# Side-chain requirements for a minibinder against a bacterial tyrosine phosphatase

A surface that combines arginines, exposed backbone and hydrophobic side chains asks a binder to pair charges, satisfy hydrogen bonds and bury nonpolar groups within one small area. Such a site is examined here on a protein-tyrosine-phosphatase from Gammaproteobacteria, using a 91-residue helical minibinder. All structures and binding changes come from computational modelling, not measurement.

Target sequence: MRLPFTRFLVVCTGNICRSPMGEAYLRDRLGAGGEFLIGSAGTGALVGYPADDHAITAMQEKGLDISAHRAQQLTLALARNYDLLLVMDDGHREWIEKNHPVLRGRLYRFGHWLDAEVVDPVGQPLEAFREARDLIERSADAWAQRLLSH

Starting binder: MTEEERNKIYRDLRQELKDLYSTIKAYINGNPTKTLEEIDKSLAILTKKLFIVYDIYEKAEYKSPKSKELFLNAVDEYKNAYATLKIHKMQ

This is the structural model for those sequences.
Amino acid sequence: MRLPFTRFLVVCTGNICRSPMGEAYLRDRLGAGGEFLIGSAGTGALVGYPADDHAITAMQEKGLDISAHRAQQLTLALARNYDLLLVMDDGHREWIEKNHPVLRGRLYRFGHWLDAEVVDPVGQPLEAFREARDLIERSADAWAQRLLSH
Amino acid sequence: MTEEERNKIYRDLRQELKDLYSTIKAYINGNPTKTLEEIDKSLAILTKKLFIVYDIYEKAEYKSPKSKELFLNAVDEYKNAYATLKIHKMQ
């Protein structure tokens, strides 16, 4: 049995630290075959900004390039293009439930299958970004396991 | 079919889907009012109804902003019920 979803929007606050890393790992694990749509957005995005330099470095260490990422604001119109919204913590879920209540049944933590939240590394040293990256990687693996046949 | 008649169809479908979503949530939260089999049957029926309503919406010659939003809200509620049930079944 596998989950029947193909369109995922990864959400954090600024869309510069956690959600760009989540988007990249999930896209990497689901492949370039074109059957999946993966994006990211922020509840209070730094619109147009690139990913945090530490996030870029942490992902480069794993062979993934997020330097082209530009932050975008979560809107209802954007969210409606996706099957599920994958939030980094319950604060994001609560914000979305308040501001866009019609999305309430499509909100799951990125770390859902690990029963985990991804701590915000903003303003902290590179090691905090590596810790967030590693949890994000394991979370993306758990989603991919349930989305791919093998 | 008038726009008002179409809007009633969209609102009625939305309400059926909201009720199904609440039923699914009650089941997941340990206060079931229906069995999983009944929930599956209800979702299958409403999926077929959504296809009919989608066709009605697409064939309408005029779609006011209000009618569009009513239709999209029904689709949102379908997606809520569908996702909630499928994720629960994977656990």

Binder helix 3 supplies most of the starting interface, running from target Arg80 past the Gly105 loop to Phe5 and Trp113. All mutations are in the binder, and each design is made from, and compared with, the running best.

## The Gly105 loop and its surroundings

Design 1 introduces N80H, and predicted binding drops sharply. Binder Asn80, in helix 3, hydrogen-bonds to the backbone of target Val102 and Gly105. The histidine variant cannot be placed reliably, perhaps because a bulkier ring cannot reproduce the amide's close fit.

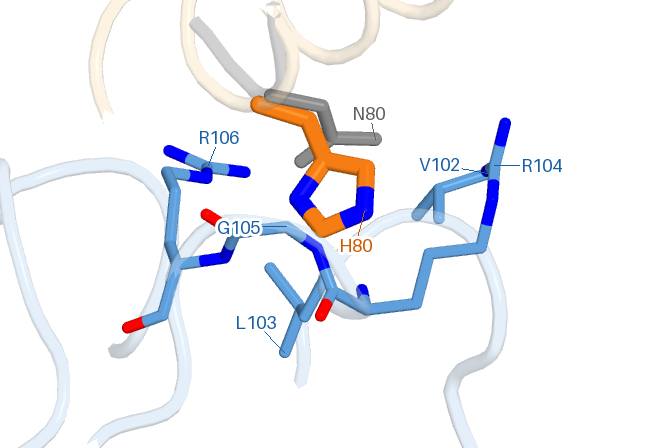
N80H overlaid on the earlier pose near target Val102, Gly105 and Arg106, with the old side chain gray, the new one orange and target residues blue. Each close-up shows one of several predicted models, with close polar atoms joined by dashes; the text counts only contacts that most of the models share.

Design 2 bears Y21Q, L72W, D76F and I87W, and its complex is likely far looser than that of the running best. No dependable binding mode emerges. D76F removes the carboxylate paired with target Arg80 and Arg106, while I87W may overfill the hydrophobic patch around target Tyr108, Trp113 and Trp143. The other mutations alter contacts with target Arg104, Gly105 and Arg80, so no single cause can be assigned.

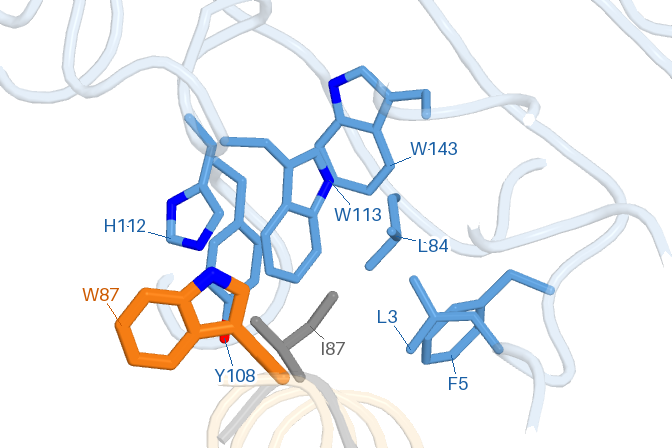
I87W overlaid on the earlier pose among target Phe5, Tyr108, Trp113 and Trp143.

## The target's N-terminus and the flanks of helix 3

In design 3, the Y54H change seems to help predicted binding. Neither residue at this helix 2 position touches the target consistently, so the effect appears indirect. Binder Phe51 now meets target Met1 and Leu3, and binder Tyr78 meets Leu3. Binder Lys79 no longer lies near the like charge of target Arg7, although contacts with target Pro4 are lost. His54 is carried forward.

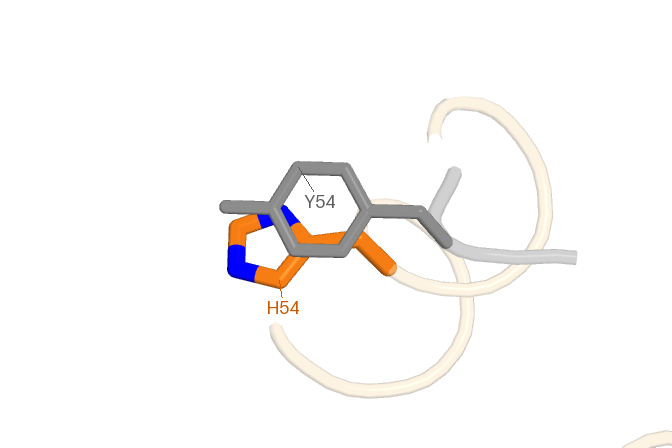
Y54H, with no target residue close enough to be drawn.

Design 4 combines D76P, N80D, K86I and K89Y, a set predicted to be strongly affinity-reducing. Its placement is uncertain. Proline removes the salt bridges of binder Asp76 and may distort helix 3, while aspartate lacks the side-chain hydrogen-bond donor of Asn80. These seem likelier causes than replacing the lysines near target Phe5 and His150, but none is isolated.

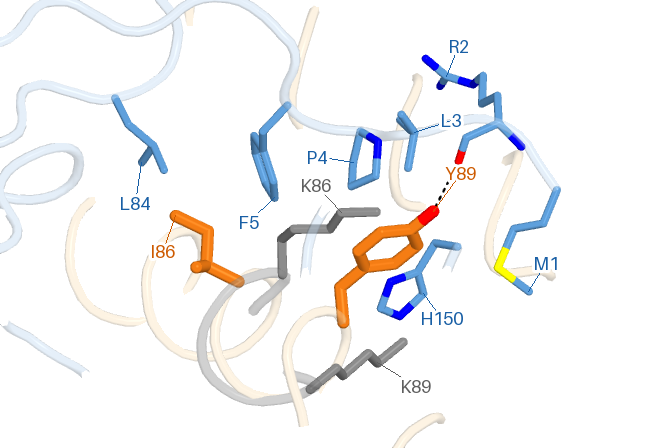
K86I and K89Y with target Arg2, Phe5 and His150.

Design 5, with K18M, F51L, Y78W and Y82R, is predicted to be a stronger binder than the running best. Binder Arg82 preserves the tyrosine's hydrogen bond to the target Leu3 backbone and its contact with Phe5, and adds a salt bridge to target Asp83. Binder Leu51 and Trp78 retain their predecessors' nonpolar contacts, and Met18 remains peripheral. Binder Leu50 and His54 now engage target Met1, the histidine through a backbone hydrogen bond. The new charge pair plausibly contributes, but credit belongs to the set, and all four mutations are kept.

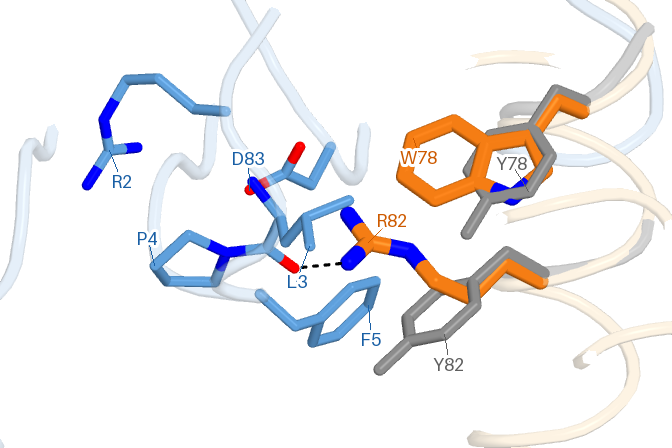
Y82R and Y78W beside target Leu3, Phe5 and Asp83.

In design 6, L50I, L72Y, K86R and M90F are together expected to lower affinity. Binder Met90 lies against target Trp113, Arg146, Leu147 and His150, whereas phenylalanine gives up the last two and meets the target's N-terminus. Binder positions 50 and 51 lose their hold on that segment, and His54 loses its hydrogen bond. Binder Tyr72 still touches target Arg80, and Arg86 adds target Pro4, evidently without compensating.

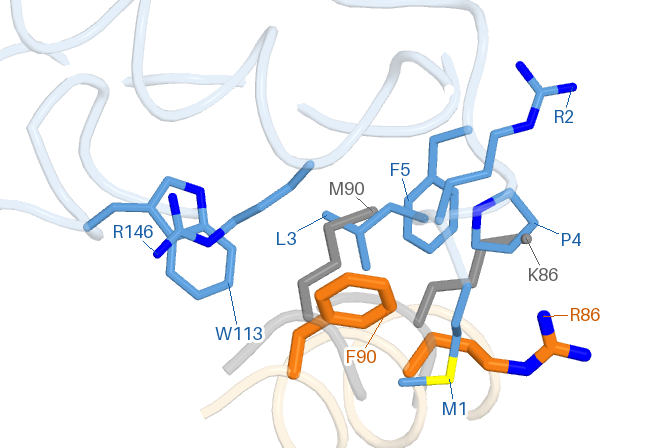
M90F and K86R near target Met1, Phe5, Trp113 and Arg146.

## Around target Asp83 and Trp113

With K79E, R82K, K89Y and Q91R in design 7, modelled binding falls steeply. Binder Glu79 pairs with target Arg7, but sits near the like-charged Asp83 and lacks the lysine's hydrogen bond to the target Arg80 backbone. Binder Lys82 reproduces neither the salt bridge nor the hydrogen bond of arginine. At the binder's C-terminus, Tyr89 trades target His150 for Met1, and Arg91 only grazes Trp113. One new charge pair apparently cannot offset these losses.

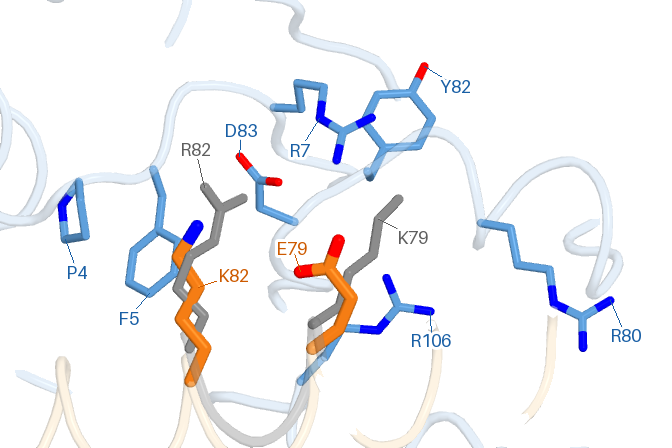
K79E and R82K with target Arg7, Arg80, Asp83 and Arg106.

Design 8 carries K79P alone, and the complex is likely looser. Proline still touches target Arg106 and removes a like-charge pairing with it, but forfeits the hydrogen bond to the target Arg80 backbone. Binder His54 also releases target Met1. The lost bond and strain in helix 3 may both matter.

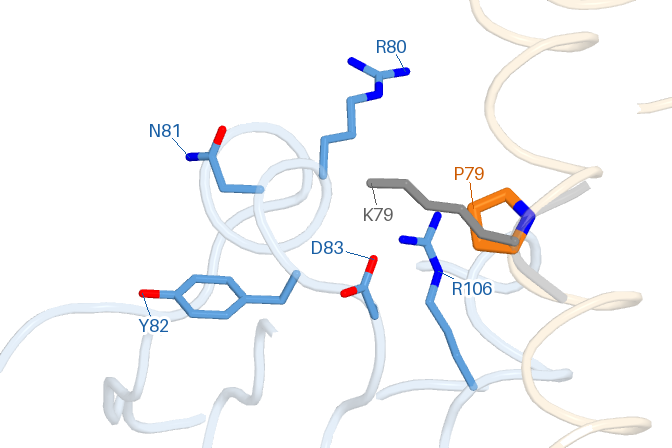
K79P near target Arg80, Asp83 and Arg106.

The M90H change in design 9 seems to hurt predicted binding badly. The model finds no reliable arrangement for the complex. A rigid, polar imidazole is probably a poor substitute for flexible methionine against target Trp113 and Leu147.

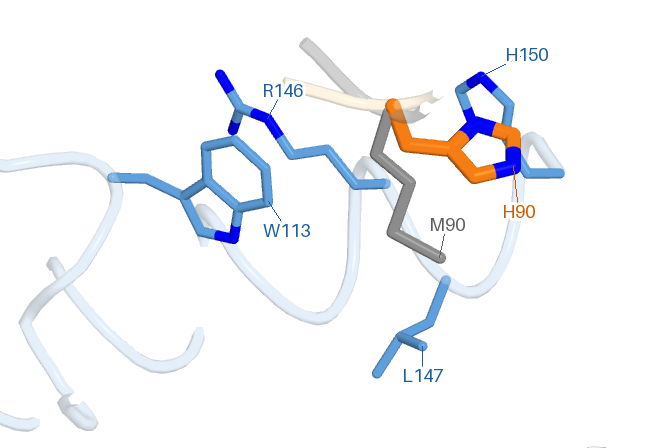
M90H overlaid on the earlier pose beside target Trp113, Arg146, Leu147 and His150.

Design 10 groups T47K, L50M, D76S and N80F, which are predicted to be markedly affinity-reducing. The binding mode is unresolved. Serine cannot replace the charge of binder Asp76, and phenylalanine cannot make the hydrogen bonds of Asn80, which in the running best also reach target Arg106. The helix 2 mutations, near target Met1 and Leu3, cannot be judged separately.

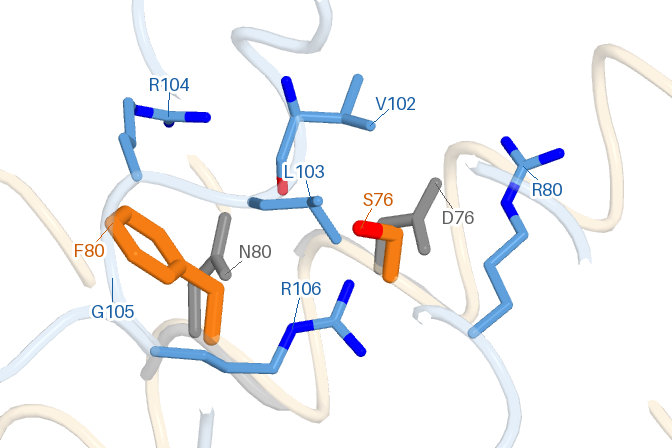
N80F and D76S overlaid on the earlier pose near target Arg80, Val102, Gly105 and Arg106.

Design 11, the M90G variant, is modelled as a much weaker binder. It too lacks a trustworthy placement. Glycine leaves nothing to cover target Trp113 and Leu147 and may fray the helix end, suggesting that this position needs nonpolar bulk as well as a suitable shape.

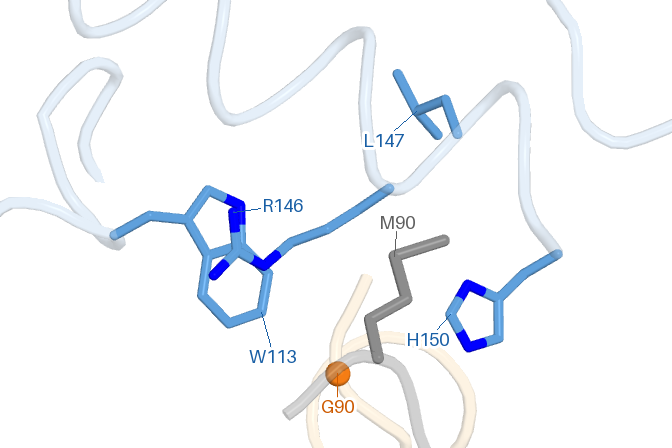
M90G overlaid on the earlier pose near target Trp113, Arg146, Leu147 and His150.

## The arginine-rich face

In design 12, T47L, D76Y, K79L and M90Q are expected to lower affinity greatly. New contacts cannot be read with confidence. Binder position 47 only skims target Leu3 in the running best, but the other mutations remove the Asp76 salt bridges, the Lys79 hydrogen bond donor and the nonpolar tip of Met90. Any of these could contribute.

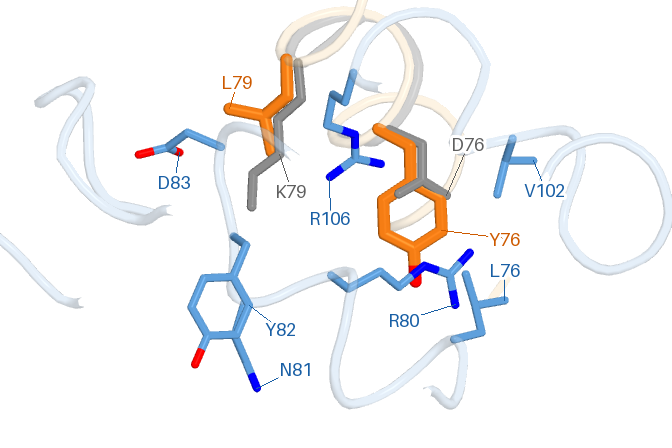
D76Y and K79L overlaid on the earlier pose near target Arg80, Val102 and Arg106.

Given M18F in design 13, computed binding stays about level. This helix 1 position goes from brushing target Arg104 to resting against it, and binder Trp78 gains contact with target Met1. The extra contact brings no clear benefit, so Met18 stays.

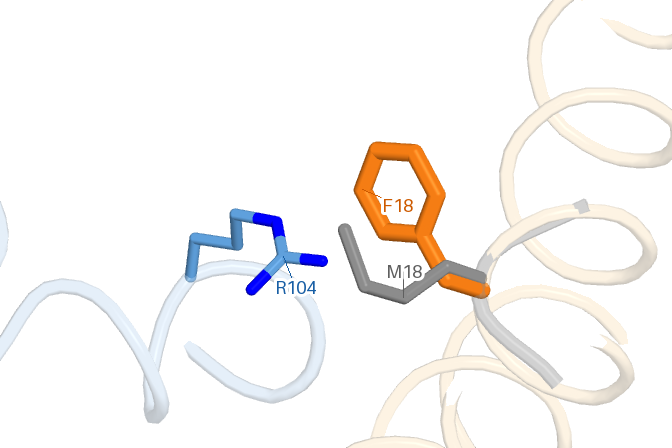
M18F beside target Arg104.

Design 14 bears L51Q, E69Q, D76E and I87V, and likely forms a looser complex. Binder Gln69 and Glu76 both lose salt bridges to target Arg80, and Asn73 loses its hydrogen bond there. Glu76 still pairs with target Arg106, so charge alone may not suffice without aspartate's geometry. Binder Gln51 lets go of target Leu3, while Val87 keeps the same hydrophobic partners as isoleucine. The broken network around target Arg80 is a plausible cause.

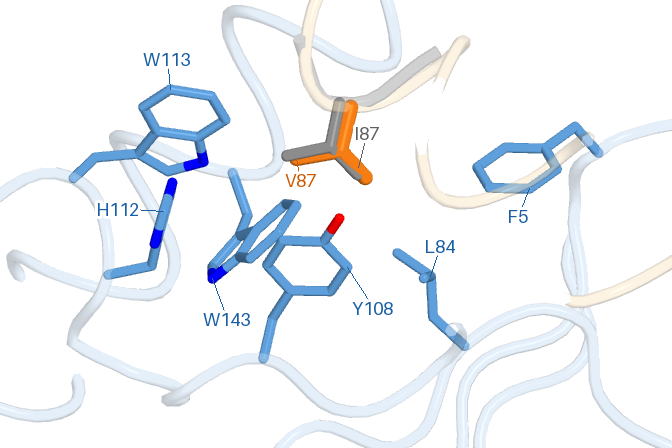
I87V among target Leu84, Tyr108, Trp113 and Trp143.

In design 15, N80F alone seems to do considerable harm to predicted binding. The ring touches target Gly105 but makes none of the asparagine's hydrogen bonds, and binder Tyr21 loses contact with target Arg104 and Gly105. Like the histidine and aspartate variants, it is consistent with a need for a compact hydrogen-bond donor.

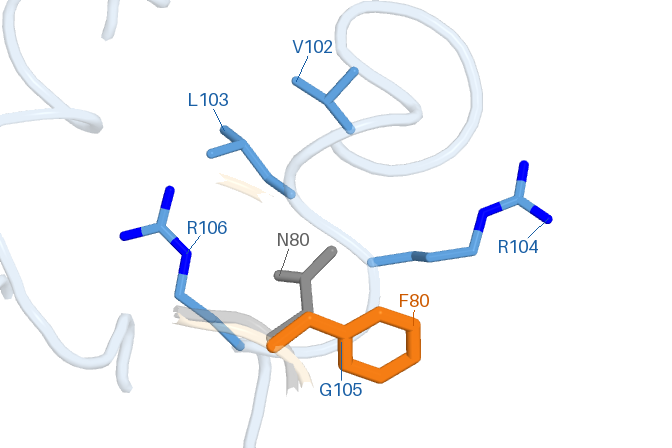
N80F against target Val102, Arg104, Gly105 and Arg106.

## The interface as a whole

The best binder overall is design 5, carrying K18M, F51L, Y54H, Y78W and Y82R. Its interface is modelled with confidence, and its predicted binding is far better than that of the starting design.

Final binder: MTEEERNKIYRDLRQELMDLYSTIKAYINGNPTKTLEEIDKSLAILTKKLLIVHDIYEKAEYKSPKSKELFLNAVDEWKNARATLKIHKMQ

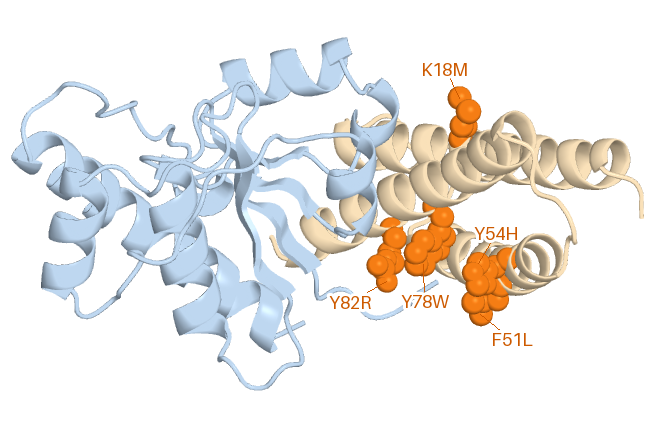
The final complex, with the target pale blue, the binder pale orange and side chains that differ from the start shown as orange spheres.

The predictions favor a helix 3 anchored by the small amide of Asn80 at the target's Gly105 loop and by flexible, nonpolar Met90 beside target Trp113. Single mutations support both, along with Lys79, which reaches the target Arg80 backbone. On evidence from combined mutations, they also favor acidic Glu69 and Asp76 facing the target's arginines, Arg82 pairing with target Asp83, and aliphatic Ile87 in the aromatic patch. On binder helix 2, His54 is preferred to tyrosine and, with Leu50 and Leu51, holds the target's N-terminus.

The models argue against rings at binder position 80, histidine or glycine at 90, proline within helix 3, and combinations that strip the charge partners from target Arg80 or Asp83.